Fitting a nanobody to a helix-turn-helix regulator

A methionine lay on a helix at the heart of the binding site, with an isoleucine beside it and a glutamate and a lysine one turn along. It belonged to the target, a helix-turn-helix transcriptional regulator from Micrococcales, or possibly one domain of it. The binder was a 114-residue nanobody. All structures and outcomes here were computed predictions, and none was measured in a lab.

Target sequence: MTTSKKLSDIELAIASVVRGELAKRRLSANAFASKLGLSQPALSAKLRGGTKFSIGELEAFASELGLSLSWVIMSAEKQLQRDPSAVYGLAADQRTDATDRRQEGEQENP

Starting nanobody: QVQLQESGGGLVQAGGSLRLSCAASGSVTPSYAMGWYRQAPGKQREFVAISYKTIILYAGSVKGRFTISRDNAKNTVYLQMNSLEPEDTAVYYCNVASLTDDYWGQGTQVTVSA

A model of the two together, with the target as the first chain:
């Protein structure tokens, strides 16, 4: 609904879990959109972390892949506990913000 | 190993309320997801509600009418069902899950008469 705020860490982690499961199964995101009742641009936005997945969309995702909604939610939470920076990296890469990583790092790294 | 005991089902008139309980025994921790699914005659089992850490989610058809809660000290999850409709008639199953384990209760019948 609102586009003025970033998705929460868990919402971004959910997008990462969805993207990861599609990649593992070699499923095209564009070909998969109709299974979730989404247009291709809408699914692409959700996978980038631009908008969040609805419960119905996650239920449909899980069902299509023989997973449960519980598994999706728990996997997302585990990903945050293990490596929260992977979630941020995914979201940053998919946004139109062309943040230069050189500017964030130290100038003199070994 | 987890064992589940559901209770609270029954027959109720439309507009009424029921409270389901599911007590888990065995090696359940607060980090397990606890939730409710239901299956009406001739339909597939469908998600109703889940409680996992600070995350609580509901199916759209029950949002605003049903409330999930849990008591981690008792390893018990509850489903308060208000404003019941005949379409809520189903066997309600308790679910307790981790990433590797998935436990289901035997189910409790809820019947909502017009």
């Amino acid at each position: 609904m609102t586009t003025s705020k970033k998705l929460s860490d868990i919402e971004l982690a959910i997008a990462s879990v969805v993207r990861g499961e599609l990649a593992k199964r070699r499923l095209s995101a564009n070909a998969f959109a109709s299974k979730l009742g989404l247009s291709q641009p809408a699914l692409s936005a959700k996978l980038r972390g631009g908008t969040k997945f609805s419960i119905g969309e996650l239920e449909a995702f899980a069902s299509e892949l023989g997973l449960s909604l519980s598994w999706v939610i728990m996997s997302a939470e585990k990903q945050l506990q293990r490596d929260p920076s992977a979630v941020y990296g995914l979201a940053a890469d998919q946004r139109t913000d062309a943040t230069d990583r050189r500017q964030e790092g130290e100038q003199e790294n070994p | 190993q987890v064992q589940l005991q559901e209770s609270g089902g029954g027959l109720v008139q439309a507009g009424g309320s029921l409270r389901l309980s599911c007590a888990a025994s065995g090696s359940v921790t607060p980090s397990y997801a606890m939730g409710w699914y239901r299956q009406a005659p001739g339909k597939q089992r469908e998600f109703v509600a889940i409680s996992y850490k600070t995350i609580i989610l509901y199916a759209g058809s029950v949002k605003g009418r049903f409330t999930i809660s849990r008591d981690n000290a008792k390893n018990t999850v509850y489903l308060q069902m208000n404003s019941l409709e005949p379409e809520d008639t189903a066997v309600y199953y308790c679910n307790v899950a981790s990433l590797t384990d998935d436990y289901w209760g035997q189910g409790t019948q809820v019947t909502v008469s017009a």

Residues were numbered sequentially along each chain, without an antibody numbering scheme. At the start, the nanobody's three binding loops, CDR1, CDR2 and CDR3, converged on that methionine, Met74, while its framework residue Phe47 lay against target Ile55, Glu59 and Leu69. A script chose the replacements and made each variant from the template, meaning the best design so far.

1. Tyr52Arg and Leu57Gln changed two CDR2 residues. The tyrosine had rested on target Ile73, Met74 and Glu77, and the leucine on target Ile55 and Ile73. There was reason to expect that the pair made binding much weaker. No reliable pose emerged, possibly because charged and polar side chains made poor covers for a largely hydrophobic patch.

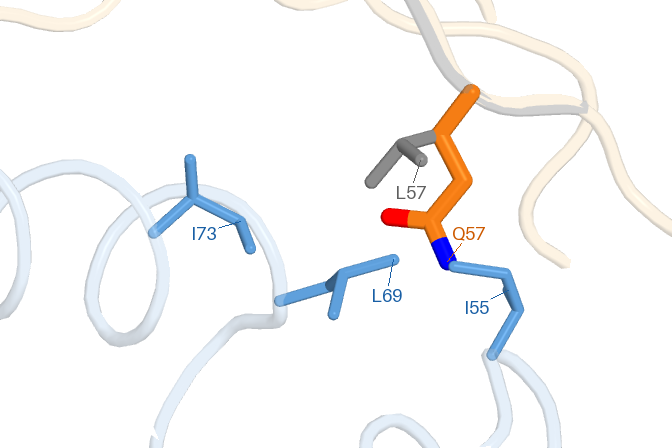
Leu57Gln laid onto the template's pose near target Ile55, Leu69 and Ile73, with the old side chain gray, the new one orange and target residues blue. The close-ups each come from a single predicted structure, whose polar contacts are dashed; only those that persist from model to model count as bonds in the text.

2. Leu57Asp replaced the same leucine, while Ala97Pro changed a CDR3 alanine that had grazed target Met74. Judged against the template, they conferred greatly diminished predicted binding. The nanobody could not be placed with confidence. A carboxylate beside two isoleucines, a proline constraining the backbone, or both could have been responsible.

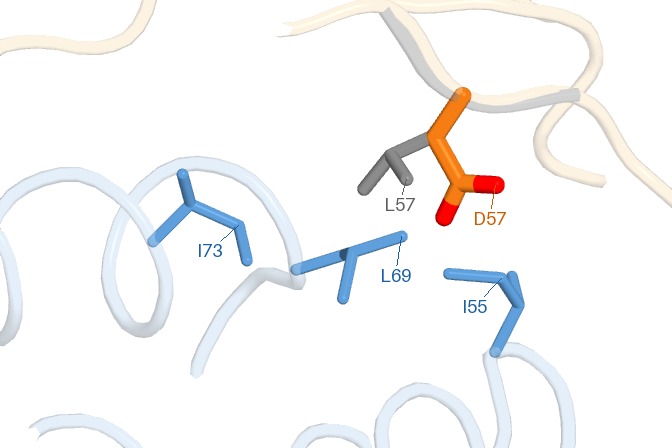
Leu57Asp laid onto the template's pose beside target Ile55, Leu69 and Ile73.

3. Ala33Pro, in CDR1, came with Tyr52Asp, and both old residues had leaned on target Met74. This variant versus the template: far weaker in the prediction. Its position on the target was uncertain. Exchanging an aromatic ring for a short acid near target Glu77 was a plausible cause, though the proline may have contributed.

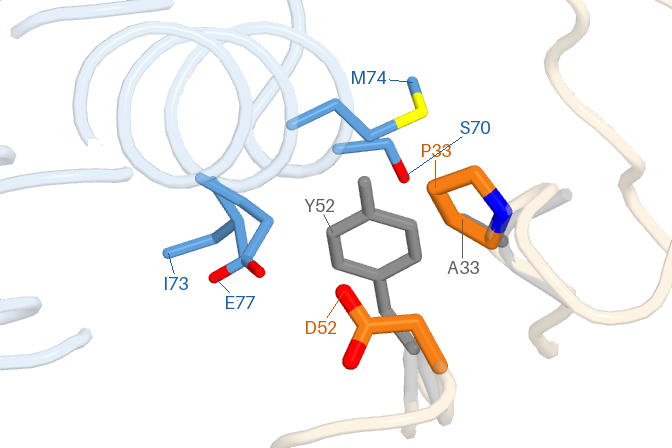
Tyr52Asp and Ala33Pro laid onto the template's pose, with target Ser70, Ile73, Met74 and Glu77.

4. Asp102Glu lengthened a CDR3 side chain that had made no lasting contact with the target. There was reason to expect stronger binding from this replacement. The glutamate just brushed target Ser68, suggesting that one more methylene brought the same charge within reach of a polar partner. This variant became the template.

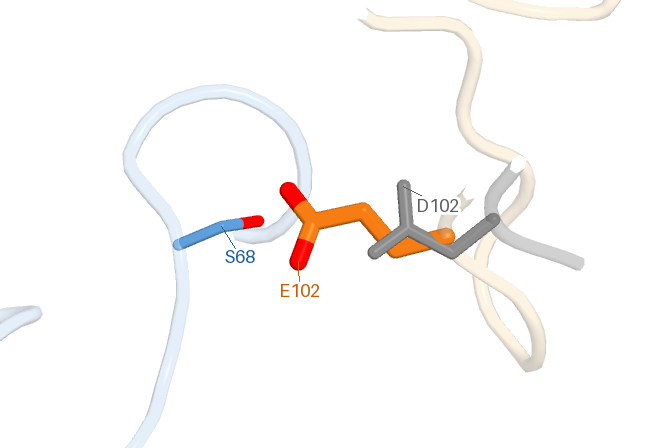
Asp102Glu beside target Ser68.

5. Tyr52Asp removed the ring lying on target Met74 and Glu77, and Glu102Gly removed the light touch on target Ser68. Judged against the template, the pair conferred sharply diminished binding in the model. No dependable pose was found. Both variants containing Asp52 had now fared badly, which cast suspicion on it, although neither tested it alone.

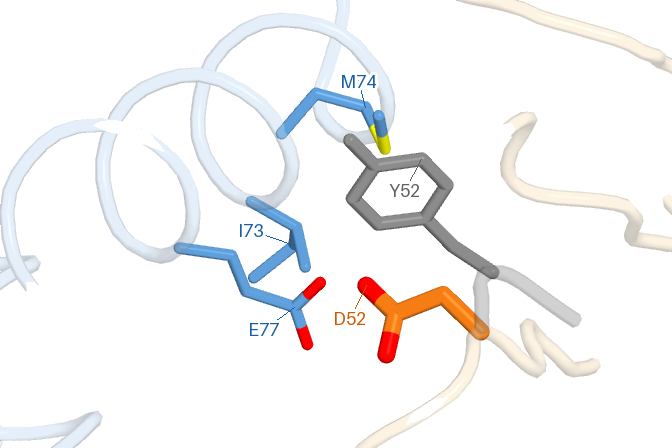
Tyr52Asp with target Ile73, Met74 and Glu77.

6. Tyr58Asn shrank a CDR2 residue that had only skimmed target Ile55. Asparagine versus the template's tyrosine: about equivalent in predicted binding. The new side chain had no steady partner, so the ring's marginal contact seemed dispensable in this template. The replacement was not kept.

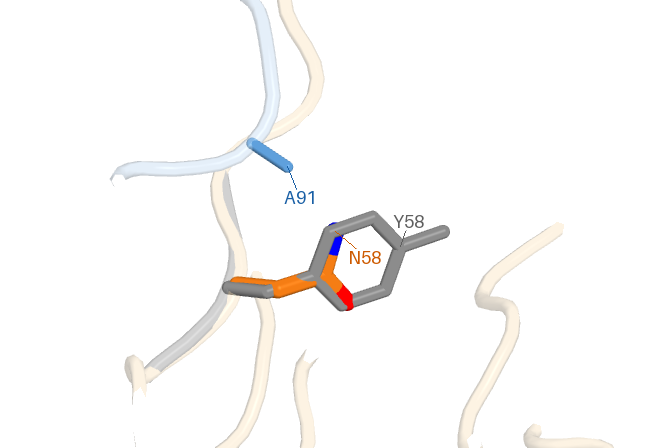
Tyr58Asn near target Ala91, with the old binder laid onto the new pose.

7. Leu57Val shortened the side chain on target Ile55 and Ile73, and Ala97Gln extended one that had barely reached target Ser70 and Met74. There was reason to expect binding that was neither stronger nor weaker. Val57 kept only target Ile55, while Gln97 pressed against Ser70 and Met74 and hydrogen-bonded to target Ser68. Binder Tyr37 also gained a hydrogen bond to Ser70, and binder Leu99 met target Trp71. Gains and losses may have cancelled, and the template stayed.

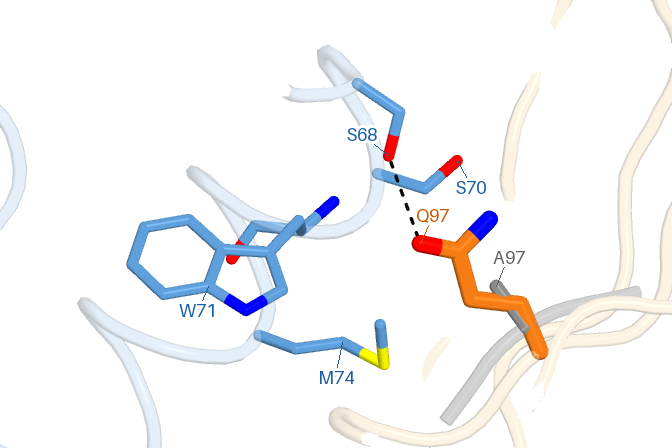
Ala97Gln among target Ser68, Ser70, Trp71 and Met74.

8. Lys53Gly removed a CDR2 side chain that had lain against target Glu77 and formed a salt bridge with it. Judged against the template, it conferred diminished predicted binding. Glycine made no stable contact, and binder Phe47 lost its packing against target Glu59. The missing charge pair was the simplest explanation, perhaps compounded by a floppier loop.

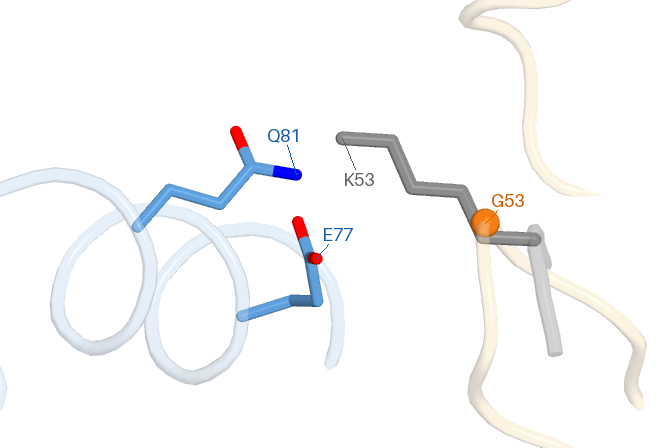
Lys53Gly with target Glu77 and Gln81.

9. Ala33Asn put an amide where a methyl group had met target Met74. This variant versus the template: weaker, as modelled. Asn33 still touched the methionine, and binder Ile50 picked up target Leu69. The cost probably lay in chemistry, since an amide pulled out of water gets little compensation from a greasy neighbour.

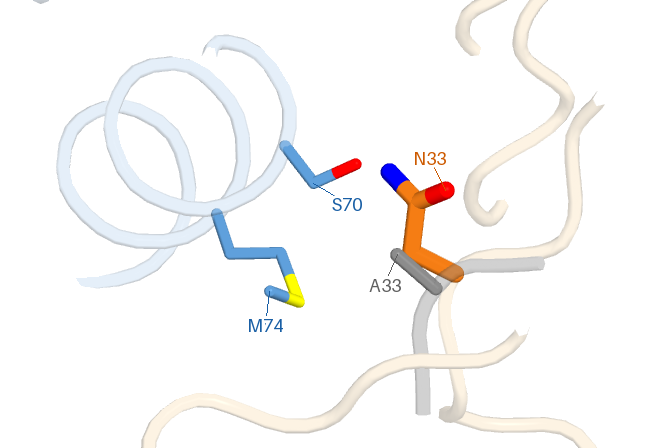
Ala33Asn beside target Ser70 and Met74.

10. Leu57Tyr and Leu99Phe turned two leucines into aromatics. The first had touched target Ile55 and Ile73, and the second, in CDR3, target Met74, Ser75 and Lys78. There was reason to expect that together they made binding stronger. In a shifted pose, Tyr57 lay on target Ile55 and Gly56, and Phe99 on target Met74, Glu77 and Lys78. Binder Tyr37, Tyr52 and Ala97 gained packing against target Ser68, Ile73 and Ser70, respectively, while binder Phe47 and Lys53 lost some contacts. The broader rings may have covered the helices better, though neither could be credited alone. Both entered the template.

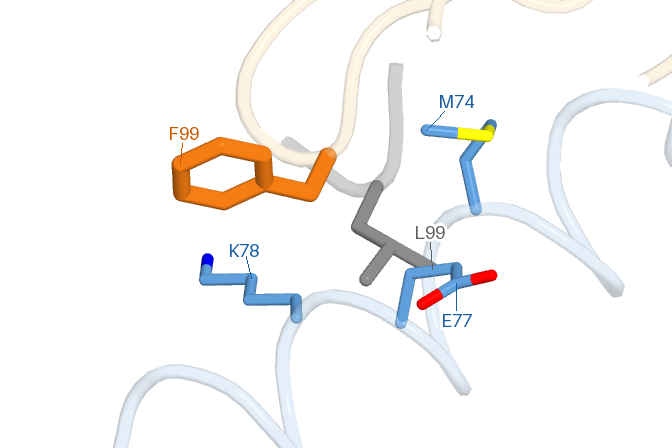
Leu99Phe with target Met74, Glu77 and Lys78, the old binder laid onto the new pose.

11. Tyr52Trp and Phe99Trp enlarged two rings that had shared target Met74 and Glu77. The tyrosine had also touched target Ile73 and hydrogen-bonded to Glu77, and the phenylalanine had reached target Lys78. Judged against the template, they conferred essentially no change in predicted binding. The pose moved, leaving Trp52 on Ile73 and Met74, and Trp99 on target Lys78 and Gln81. Extra ring surface perhaps offset the lost contacts. Neither replacement was kept.

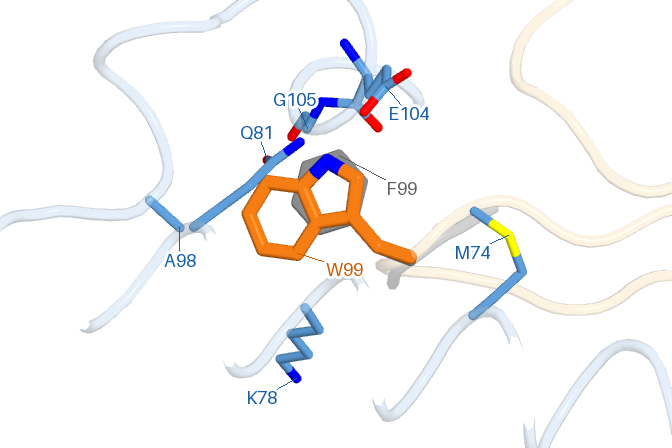
Phe99Trp with target residues including Met74, Lys78 and Gln81, the old binder laid onto the new pose.

12. Tyr52Trp and Lys53Tyr replaced two partners of target Glu77, one hydrogen-bonded and the other salt-bridged. This pair versus the template: far weaker computed binding. Trp52 again lay on target Ile73 and Met74, but Tyr53 found no steady partner, and binder Phe99 came off Met74. Since Trp52 had been tolerated in the previous variant and Lys53Gly had hurt on its own, losing the lysine was the likelier cause.

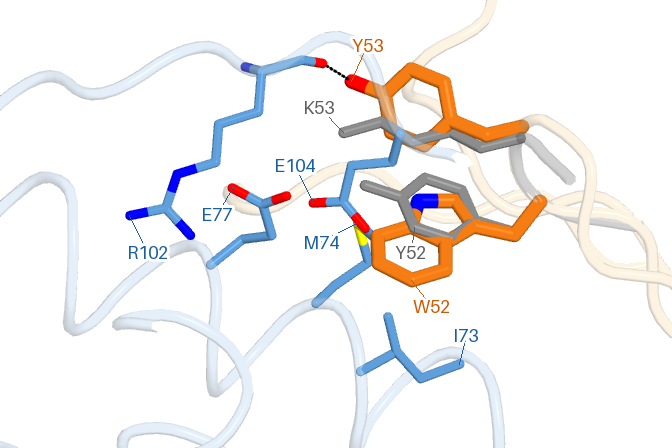
Tyr52Trp and Lys53Tyr with target residues including Ile73, Met74 and Glu77, the old binder laid onto the new pose.

13. Ser31Val changed a CDR1 residue that had grazed target Met74. Alongside it, Tyr52Phe took the hydroxyl off a ring that had covered target Ile73, Met74 and Glu77 and hydrogen-bonded to the last. There was reason to expect much stronger binding. Val31 still only grazed Met74, and Phe52 lay on Met74 and Glu77. The pose shifted, and the framework gained hydrogen bonds from Tyr37 to the backbone and side chain of target Ser70, and from Gln44 to target Ser63. That reseating may have mattered more than either local contact. Both replacements were carried forward, their separate effects unknown.

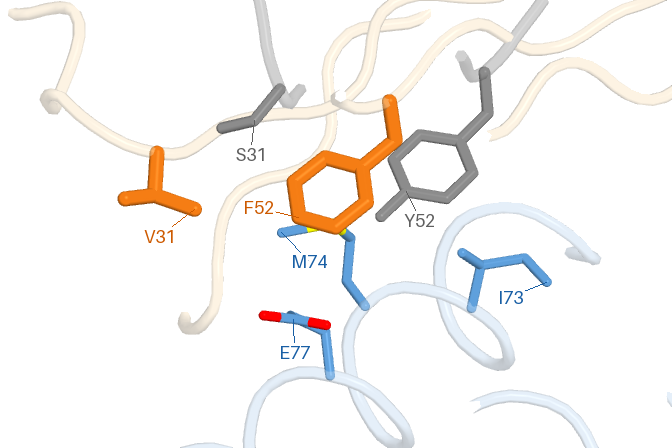
Tyr52Phe and Ser31Val with target Ile73, Met74 and Glu77.

14. Tyr58Thr replaced the ring that had skimmed target Ile55. Judged against the template, it conferred greatly diminished predicted binding. Thr58 had no lasting contact, and the nanobody moved. Its Ile50 and Phe52 gained target Leu69 and Ile73, but the new framework hydrogen bonds disappeared. Asparagine had been tolerated here earlier, so either threonine's branched shape was to blame or the newer pose depended more on the tyrosine.

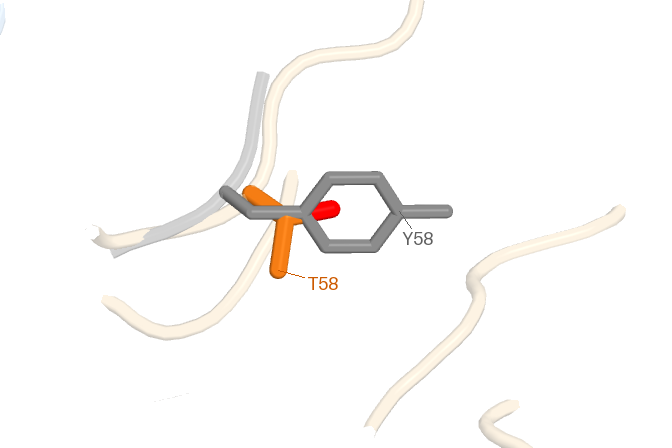
Tyr58Thr, with the old binder laid onto the new pose and no target residue close enough to draw.

15. Ala33Leu enlarged the small side chain resting on target Met74. Leucine versus the template's alanine: roughly equivalent in modelled binding. As the pose adjusted, Leu33 reached target Ser70, Ile73 and Met74, and binder Ile50 met target Leu69. Set beside Ala33Asn, this suggested that the position accepted bulk more readily than polarity. Alanine stayed.

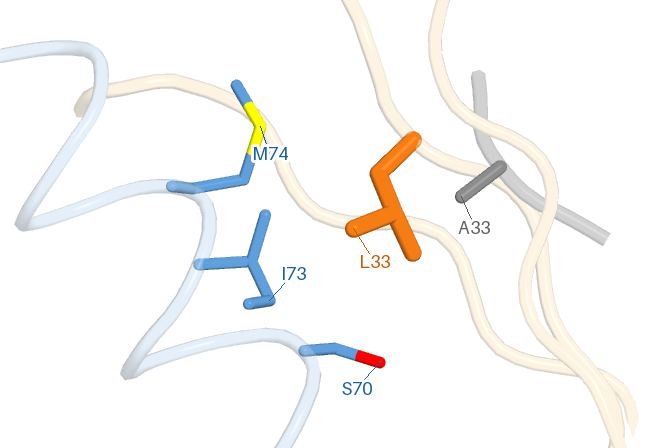
Ala33Leu with target Ser70, Ile73 and Met74.

16. Ile50Lys changed a CDR2 residue seated on target Ser70 and Ile73, while Phe99Ile removed a ring spanning target Met74, Glu77, Lys78 and Gln81. There was reason to expect that they made binding far weaker. No trustworthy pose remained. Burying a charge and shrinking the CDR3 contact were both plausible costs, and this variant could not separate them.

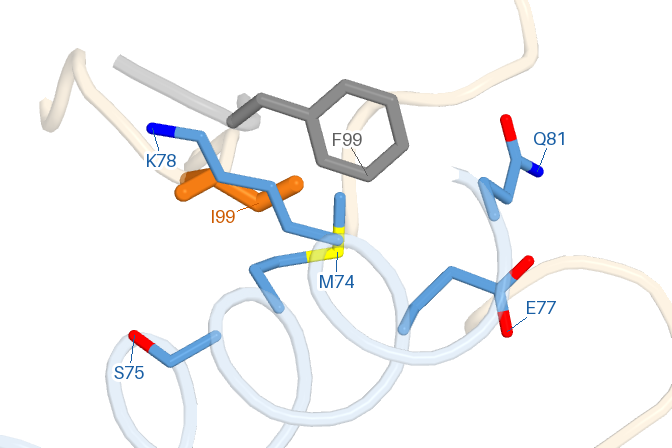
Phe99Ile laid onto the template's pose, with target Met74, Ser75, Glu77, Lys78 and Gln81.

17. Val31Ile added one carbon to a side chain at the fringe of target Met74. Judged against the template, it conferred much diminished binding in the prediction. Ile31 made no steady contact, and the pose changed. Binder Ile50 and Phe52 gained hydrophobic contacts, but binder Ala33 left Met74 and binder Tyr37 lost its hydrogen bonds to target Ser70. The local contacts did not explain why so small a change moved so much.

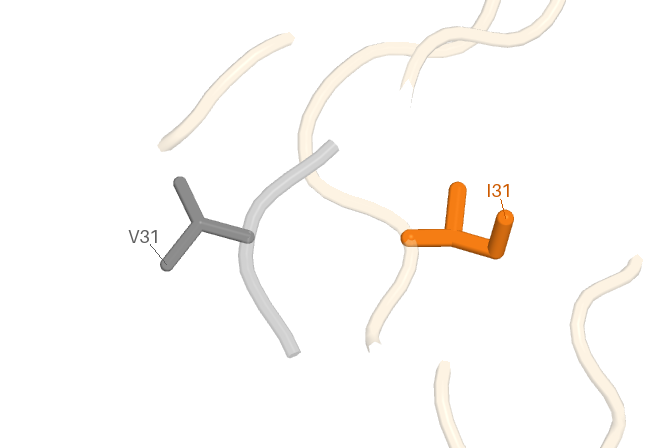
Val31Ile, with the old binder laid onto the new pose and no target residue near enough to show.

18. Phe99Asn put a small amide in place of the ring across target Met74, Glu77, Lys78 and Gln81. This variant versus the template: far weaker predicted binding. Asn99 only brushed Lys78 and Gln81 in a shifted pose, although binder Phe52 gained target Ile73. The position apparently needed a sizeable nonpolar surface to cover the methionine and the carbon stems of its charged neighbours.

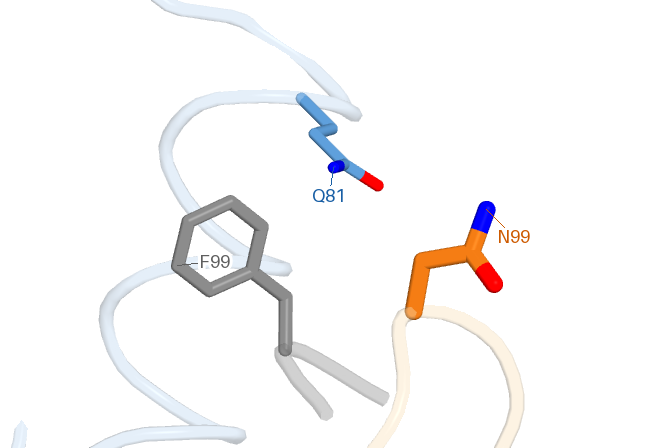
Phe99Asn near target Gln81, with the old binder laid onto the new pose.

The best design overall was variant 13, whose predicted binding was far better than the starting nanobody's and whose interface was modelled with confidence. It carried Ser31Val, Tyr52Phe, Leu57Tyr, Leu99Phe and Asp102Glu.

Final nanobody: QVQLQESGGGLVQAGGSLRLSCAASGSVTPVYAMGWYRQAPGKQREFVAISFKTIIYYAGSVKGRFTISRDNAKNTVYLQMNSLEPEDTAVYYCNVASFTDEYWGQGTQVTVSA

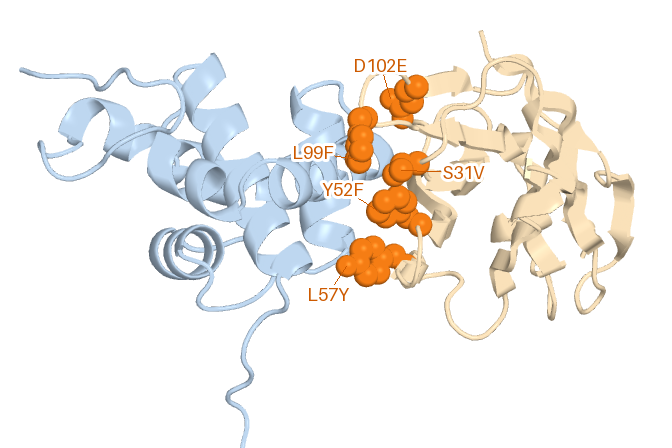
The whole final complex, with the target pale blue, the binder pale orange and the side chains that differ from the start as orange spheres.

The predictions favored a nonpolar cover over target Met74 and the nearby isoleucines. The best version had phenylalanines at binder positions 52 and 99, tyrosine at 57, isoleucine at 50 and alanine at 33, where leucine did about as well. Around that cover, they favored well-placed polar partners: binder Lys53 for target Glu77, and binder Glu102 for target Ser68. The framework carried part of the interface too, with Phe47 on target Ile55, Glu59 and Leu69, and with Tyr37 and Gln44 hydrogen-bonded to target Ser70 and Ser63.

The clearest things to avoid in the binder were asparagine at 33 or 99 and the loss of Lys53. Charged residues at 50, 52 and 57 were also disfavored, though tested only alongside other replacements. In the final pose, the predictions strongly preferred Val31 to isoleucine and Tyr58 to threonine. Both residues hardly touched the target, but they seemed to influence how the whole nanobody sat on it.